User: The target is an ASCH domain-containing protein from Thermoprotei.

Target sequence: MKKLVFKLEYAGKILTGEKKTTIRLNTDLKEGETVEVYVGHVRIGRAIIKRINRKKLNELTDEEIKADGFSSREALLRELAKIYGMKRINSNPDVYIIEFSLI

Starting nanobody, numbered sequentially like the target: EVQLVESGGGVVQPGGSLRLSCAASGFTFSFYEMYWYRQAAGIERELIARITGGGSTKYVDSVKGRFTISRDNSENTMYLQMNSLRAEDTGLYYCAKLLDGGFSPDDYIWGQGTLVTVSS

The predicted pose of the binder on its target:
């Protein structure tokens, strides 16, 4: 069973349903797949992958970024650059908006 | 350091056209969603159109089919083509960008505005 791993700081938002998406540059997940959900090293349950939308990074709306749990577009861009490198992010890559639902 | 400067406003007769520009600096323009707002006398600012960094657009119903938002990321400029202008389109037109740290109307960075007067 595949895993979705989040930073510990997202635990509250995930559990309350405030955070229902994750934005990744890479994914092997499929719609309808069940995954184990981790925050840090703690398994908090399972989720079903509801939808995976692919778009260019600069096609993300401010509403989508807020729904992903970021305070601003700059915060998202800085975090993605930290994970994937500034050169990759500046190339305006495809991103995957992965919608999940805890079960 | 973020600056937005609107231009292109003026006086026009009903049925006329104007093209507004918003020159942007101080941020990586091509990654940011941008907005046009307008403000008539005695009314709060209203959103009229928005455009993603990649060019996808959305309009309020009152301007659909008459106004076209666009952008040129190589020139750091957003545009509003206004056709079939009506008296009710009179007002100050602002370009806007969300300020870091917020997602409410109070968290926008605004230009100074450009005045559009449609005189009947």
């Amino acid at each position: 069973m595949k895993k979705l791993v989040f930073k510990l700081e997202y635990a509250g938002k995930i559990l309350t349903g405030e955070k229902k998406t994750t934005i990744r540059l890479n994914t092997d997940l499929k719609e309808g797949e069940t995954v184990e959900v981790y925050v840090g090293h703690v398994r908090i349950g399972r989720a079903i992958i509801k939808r995976i939308n692919r778009k260019k990074l600069n096609e993300l709306t401010d509403e989508e970024i807020k729904a992903d749990g970021f305070s601003s577009r700059e915060a998202l861009l800085r975090e993605l650059a930290k994970i994937y490198g500034m050169k990759r992010i500046n190339s305006n890559p495809d991103v995957y908006i992965i919608e999940f639902s805890l079960i | 350091e973020v600056q937005l400067v609107e231009s292109g406003g003026g006086v026009v007769q009903p049925g006329g056209s104007l093209r507004l520009s918003c020159a942007a600096s101080g941020f990586t323009f091509s990654f940011y969603e941008m907005y046009w707002y307008r403000q008539a006398a005695g009314i709060e600012r209203e959103l009229i159109a928005r455009i993603t960094g990649g060019g996808s657009t959305k309009y309020v119903d009152s301007v659909k089919g008459r106004f076209t938002i666009s952008r040129d990321n190589s020139e750091n400029t957003m545009y509003l083509q206004m056709n079939s202008l009506r008296a009710e389109d009179t007002g100050l037109y602002y370009c806007a960008k969300l300020l870091d740290g917020g997602f409410s109307p109070d968290d926008y960075i605004w230009g100074q505005g450009t005045l559009v007067t449609v005189s009947s």

All structures and binding effects here are computed, not measured.

What does G54D do in the nanobody's CDR2?

Expert: G54 makes a backbone-to-backbone hydrogen bond with target N58. With aspartate there, the nanobody is predicted to bind much more weakly, and the model finds no reliable pose. The loop may need glycine's flexibility, and an acid near target E59 could add repulsion.

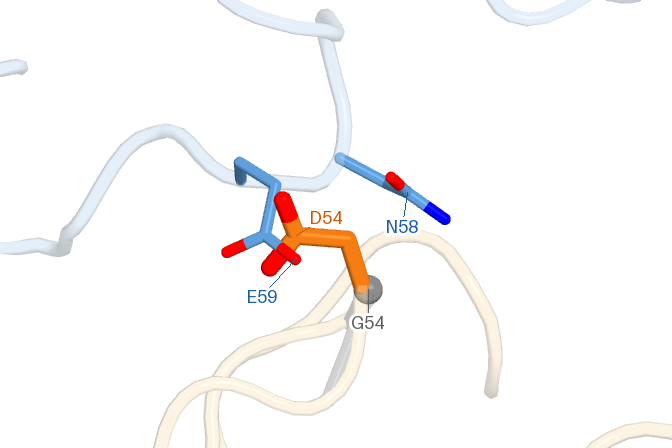
G54D overlaid on the earlier pose near target N58 and E59, with the old side chain gray, the new one orange and target residues blue. Here and below, any dashes link polar atoms that lie close in one sampled model; the text goes by what most predictions agree on, which may be fewer bonds.

User: What about E33R in CDR1?

Expert: E33 rests against target T61 and hydrogen-bonds to the backbone of D62, close to that residue's negative charge. Computed binding goes down sharply, leaving no trustworthy placement. Although arginine complements the charge, it probably cannot reproduce glutamate's fit and backbone bond.

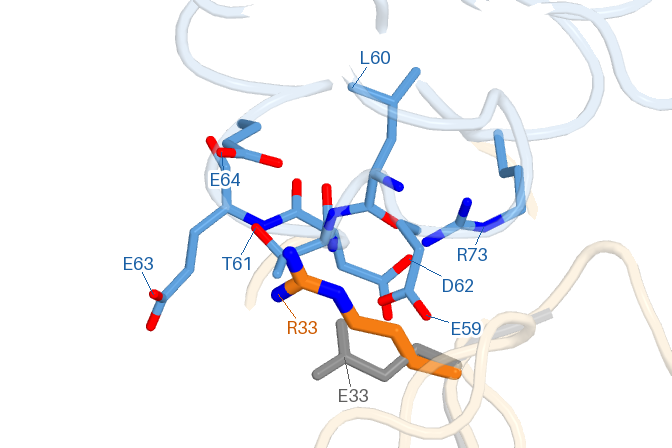
E33R overlaid on the earlier pose, with target residues including T61, D62 and E63.

User: How does G53S fare?

Expert: The backbone of G53 hydrogen-bonds to target N58. This variant is far less likely to bind, by the model, and its position is uncertain. Even a small side chain may crowd this close approach or distort the turn.

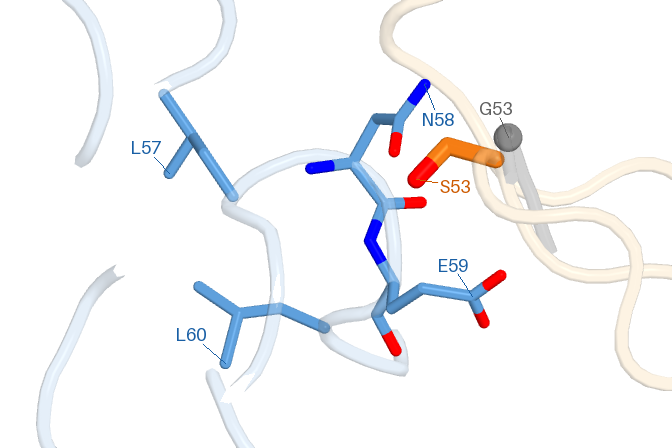
G53S superimposed on the earlier pose beside target L57, N58, E59 and L60.

User: And F31Q?

Expert: F31 lies against target L57, N58, L77 and N90, with its backbone bonded to R73. Glutamine is predicted to bind worse. No dependable pose emerges, but a flexible polar chain is probably a poor substitute for the ring on this partly hydrophobic patch.

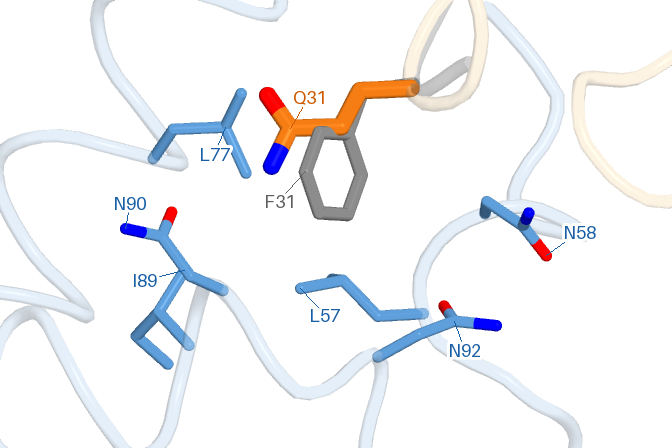
F31Q among target L57, N58, L77, I89, N90 and N92.

User: What happens with G54P?

Expert: This replaces the glycine whose backbone pairs with target N58. The mutation is predicted to destabilize the complex greatly, with no convincing arrangement of the partners. Proline restricts backbone angles and lacks an amide hydrogen, either of which could disrupt the turn.

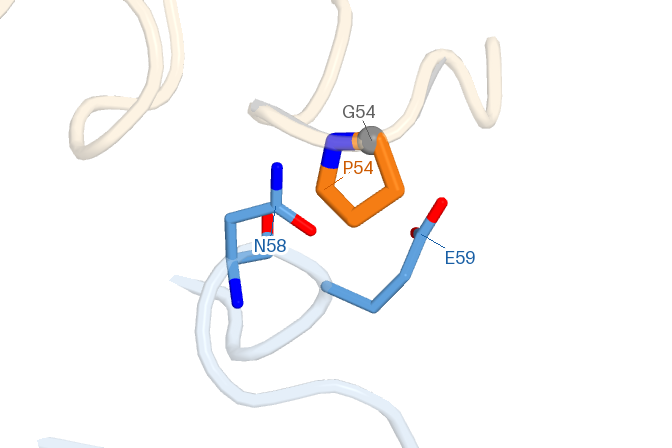
G54P laid over the earlier pose next to target N58 and E59.

User: What is the effect of T52F?

Expert: T52 both touches and hydrogen-bonds to target E59. The variant is predicted to bind much worse, and the model cannot place it reliably. Phenylalanine removes the hydroxyl and likely adds more bulk than the site can hold.

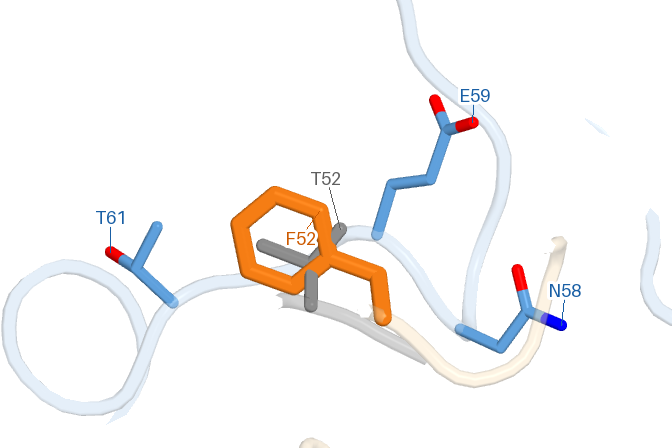
T52F beside target N58, E59 and T61.

User: In CDR3, what does L98R do?

Expert: L98 sits against target D62. With arginine, the nanobody is predicted to bind more tightly, making this the best design so far and the base for what follows. R98 still leans on D62, without a modelled salt bridge. A polar, positive side chain plausibly suits that acidic neighbor better than leucine.

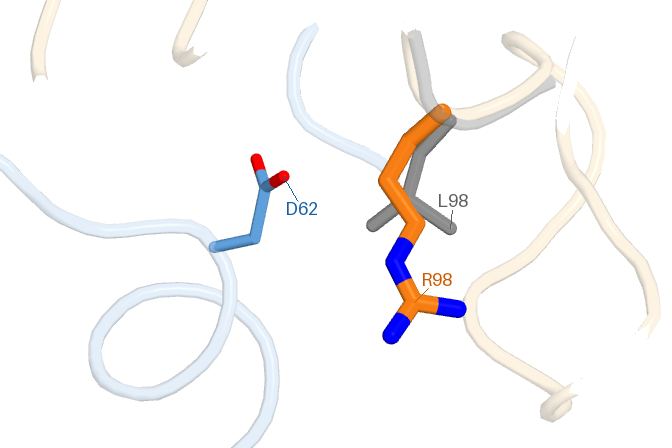
L98R next to target D62.

User: And R98H from there?

Expert: R98's contact is with target D62. Computed binding stays about level, so arginine is kept. Histidine touches the same residue, and since it is mostly neutral, a full positive charge seems unnecessary here.

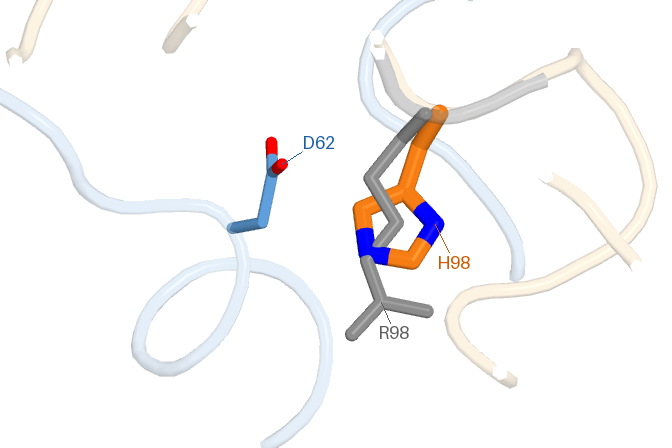
R98H alongside target D62.

User: How about Y32R?

Expert: Y32 lies against target R73. By the model, the variant is much less likely to bind, and it has no well-defined pose. An aromatic ring can stack on arginine, whereas a second arginine would probably repel it.

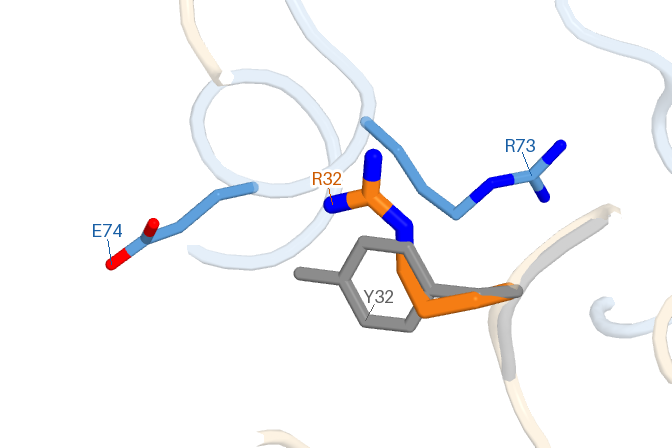
Y32R near target R73 and E74.

User: What comes of F103W?

Expert: F103 nestles among target D62, I65, K66, S71 and S72. Tryptophan is predicted to stabilize the complex greatly, so the best design so far now carries L98R and F103W. W103 keeps those contacts and adds hydrogen bonds to the target backbone at F70 and S71. Elsewhere, binder Y32 takes over from F31 in touching target L77. The larger ring, with its NH donor, likely improves both filling and polar anchoring.

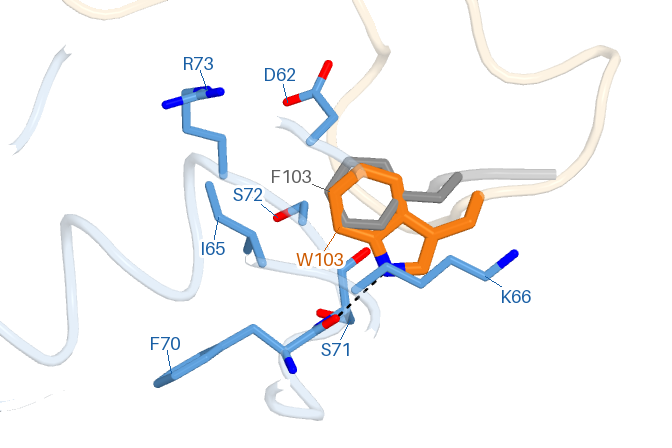
F103W with target D62, I65, K66, F70, S71, S72 and R73.

User: On that design, what does R98Q do?

Expert: R98 rests on target D62. Computed binding drops steeply with glutamine. Q98 leaves D62 to touch target S72 and bond to the backbone of R73. Binder Y32 loses its hold on target E74 and L77, while binder F31 regains L77. The new bond apparently fails to repay this rearrangement, suggesting that polarity alone is not enough at position 98.

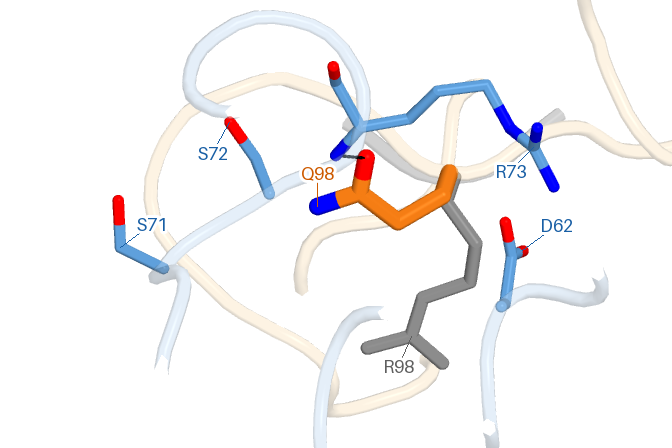
R98Q near target D62, S71, S72 and R73.

User: What about G54L?

Expert: G54 contributes its backbone bond to target N58. The leucine variant is predicted to bind far more weakly. It keeps that bond and adds contact with target K56 and E59, but binder G55 loses its backbone bond to E59. Taken with aspartate and proline, this suggests the turn depends on a shape that glycine adopts most easily.

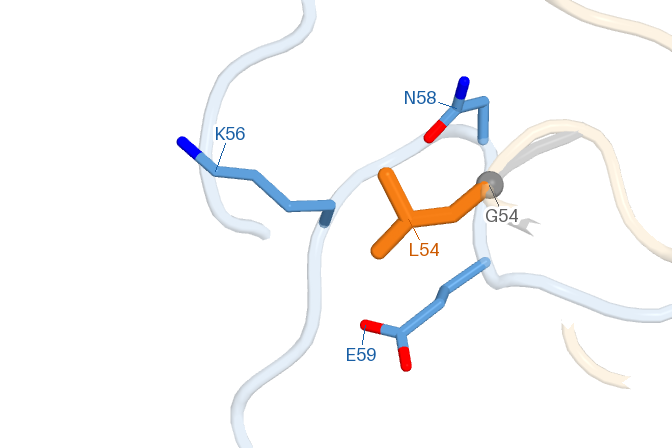
G54L beside target K56, N58 and E59.

User: How does R50F compare with the best design so far?

Expert: In that design, R50 only grazes target E63. Computed binding goes down. F50 has no consistent partner on the target, although binder E33 gains contact with target D62. Arginine may supply useful attraction to this acidic stretch even without close contact.

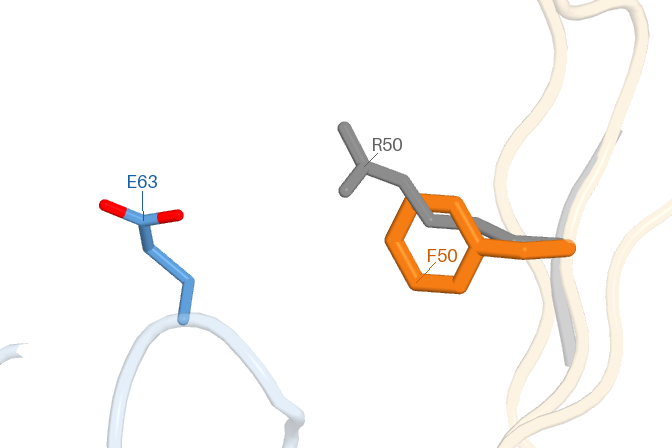
R50F shown with target E63.

User: And W103L?

Expert: W103 contacts target D62, I65, K66, S71 and S72 and bonds to the backbone of F70 and S71. Leucine is predicted to destabilize the complex severely. It makes no lasting target contact, and binder Y32 lets go of target E74 and L77 as binder F31 returns to L77. Leucine is probably too small to span the site, and its side chain cannot hydrogen-bond.

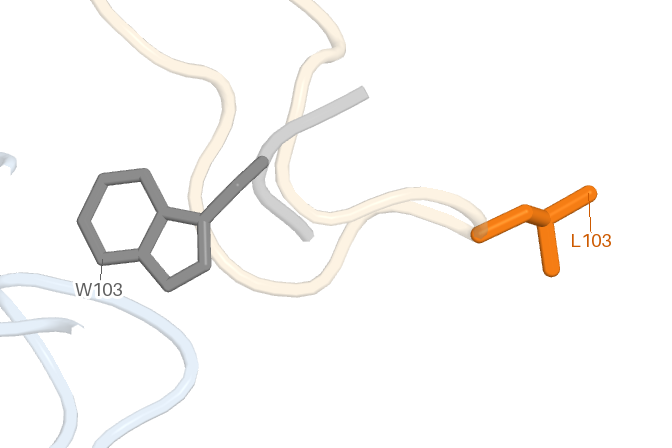
W103L with the old binder laid onto the new pose, and no target residue near enough to draw.

User: What does T52K do?

Expert: T52 sits against target E59 and hydrogen-bonds to it. The model rates the lysine variant as far less likely to bind and settles on no clear pose. Opposite charge apparently cannot compensate for a long chain where a short one fits.

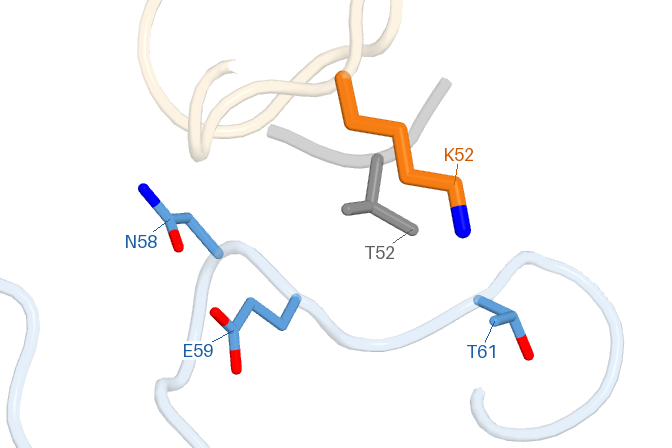
T52K near target N58, E59 and T61.

User: And T52S?

Expert: This replaces the same threonine facing target E59. The variant is predicted to bind much worse. Serine retains both the contact and the hydrogen bond, but binder G55 loses its bond to E59, while binder F31 picks up target L77. Threonine's methyl group may brace the loop, so a hydroxyl alone seems insufficient.

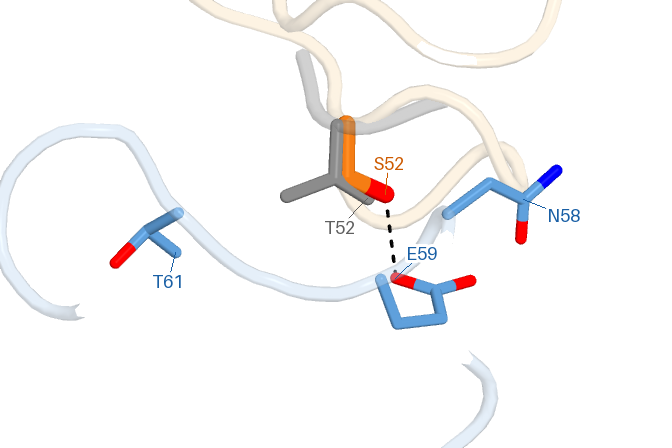
T52S alongside target N58, E59 and T61.

User: What happens with F31S?

Expert: F31 now lies on target N58, N90 and N92 and bonds through its backbone to R73. Computed binding falls a long way. Only the backbone bond survives with serine. As with glutamine, the likely cost is the ring's broad packing surface.

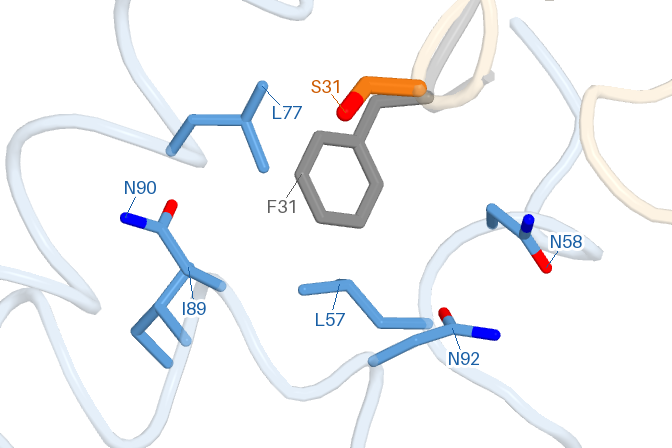
F31S amid target L57, N58, L77, I89, N90 and N92.

User: What does T52F do with R98 and W103 present?

Expert: T52 still touches and bonds to target E59 in this background. Phenylalanine is again predicted to bind far more weakly, with no credible pose. The CDR3 mutations apparently cannot offset a poor fit in CDR2.

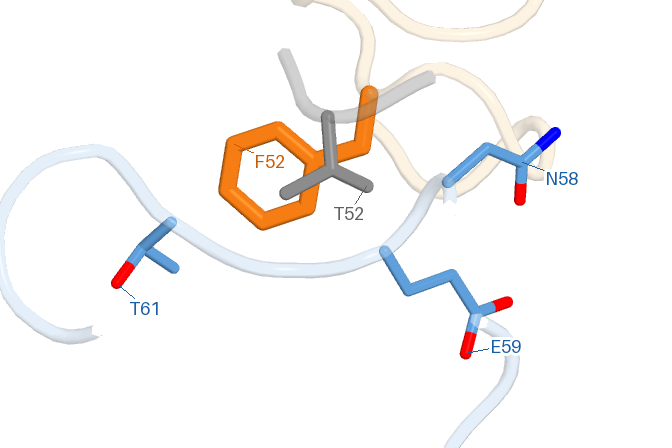
T52F with target N58, E59 and T61.

User: How does S56R fare?

Expert: S56 hydrogen-bonds to target E59. The mutation is predicted to destabilize the complex. Arginine merely brushes E59, and binder G55 loses its backbone bond to that residue. A short hydroxyl side chain probably meets the carboxylate at the proper distance, while arginine overshoots.

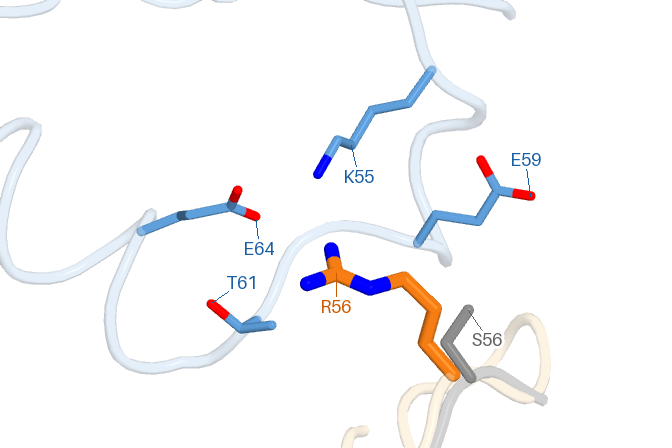
S56R near target K55, E59, T61 and E64.

User: Which design is best overall, and what does this target want from a binder?

Expert: The best carries L98R and F103W. It is predicted to bind much more tightly than the starting nanobody, with a confidently modelled interface.

Its sequence: EVQLVESGGGVVQPGGSLRLSCAASGFTFSFYEMYWYRQAAGIERELIARITGGGSTKYVDSVKGRFTISRDNSENTMYLQMNSLRAEDTGLYYCAKRLDGGWSPDDYIWGQGTLVTVSS

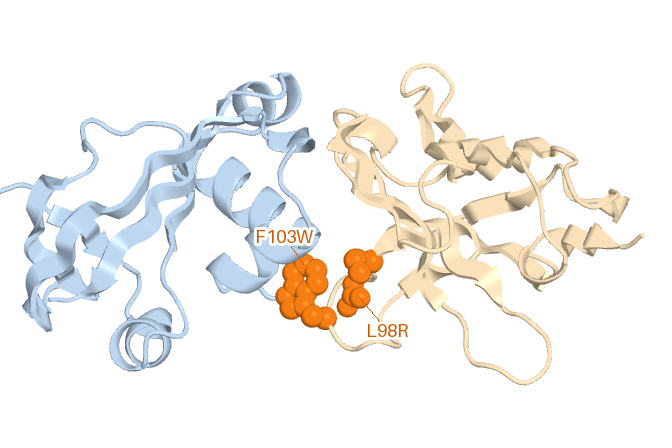
The whole final complex, with the target pale blue, the binder pale orange and side chains that differ from the start as orange spheres.

In CDR3, the predictions favor tryptophan at 103, packed among target D62, I65, K66, S71 and S72 and bonded to the target backbone. Phenylalanine and leucine both fall far short. At binder position 98, they favor arginine or histidine against target D62 over leucine or glutamine.

In CDR1, they favor aromatic rings: F31 on target N58, N90 and N92, and Y32 along target R73, E74 and L77. Binder E33 is preferred to arginine despite its acidic neighbor.

In CDR2, they favor a compact loop, with G53 and G54 meeting the backbone of target N58, and T52, G55 and S56 hydrogen-bonding to target E59. Binder R50 is preferred to phenylalanine near target E63.

By these predictions, avoid adding side chains at binder positions 53 and 54, replacing T52, or giving up the aromatic rings. Also avoid placing long positive residues at 33, 52 or 56 just because the target is acidic nearby, since fit and hydrogen-bond geometry appear to matter more there than charge.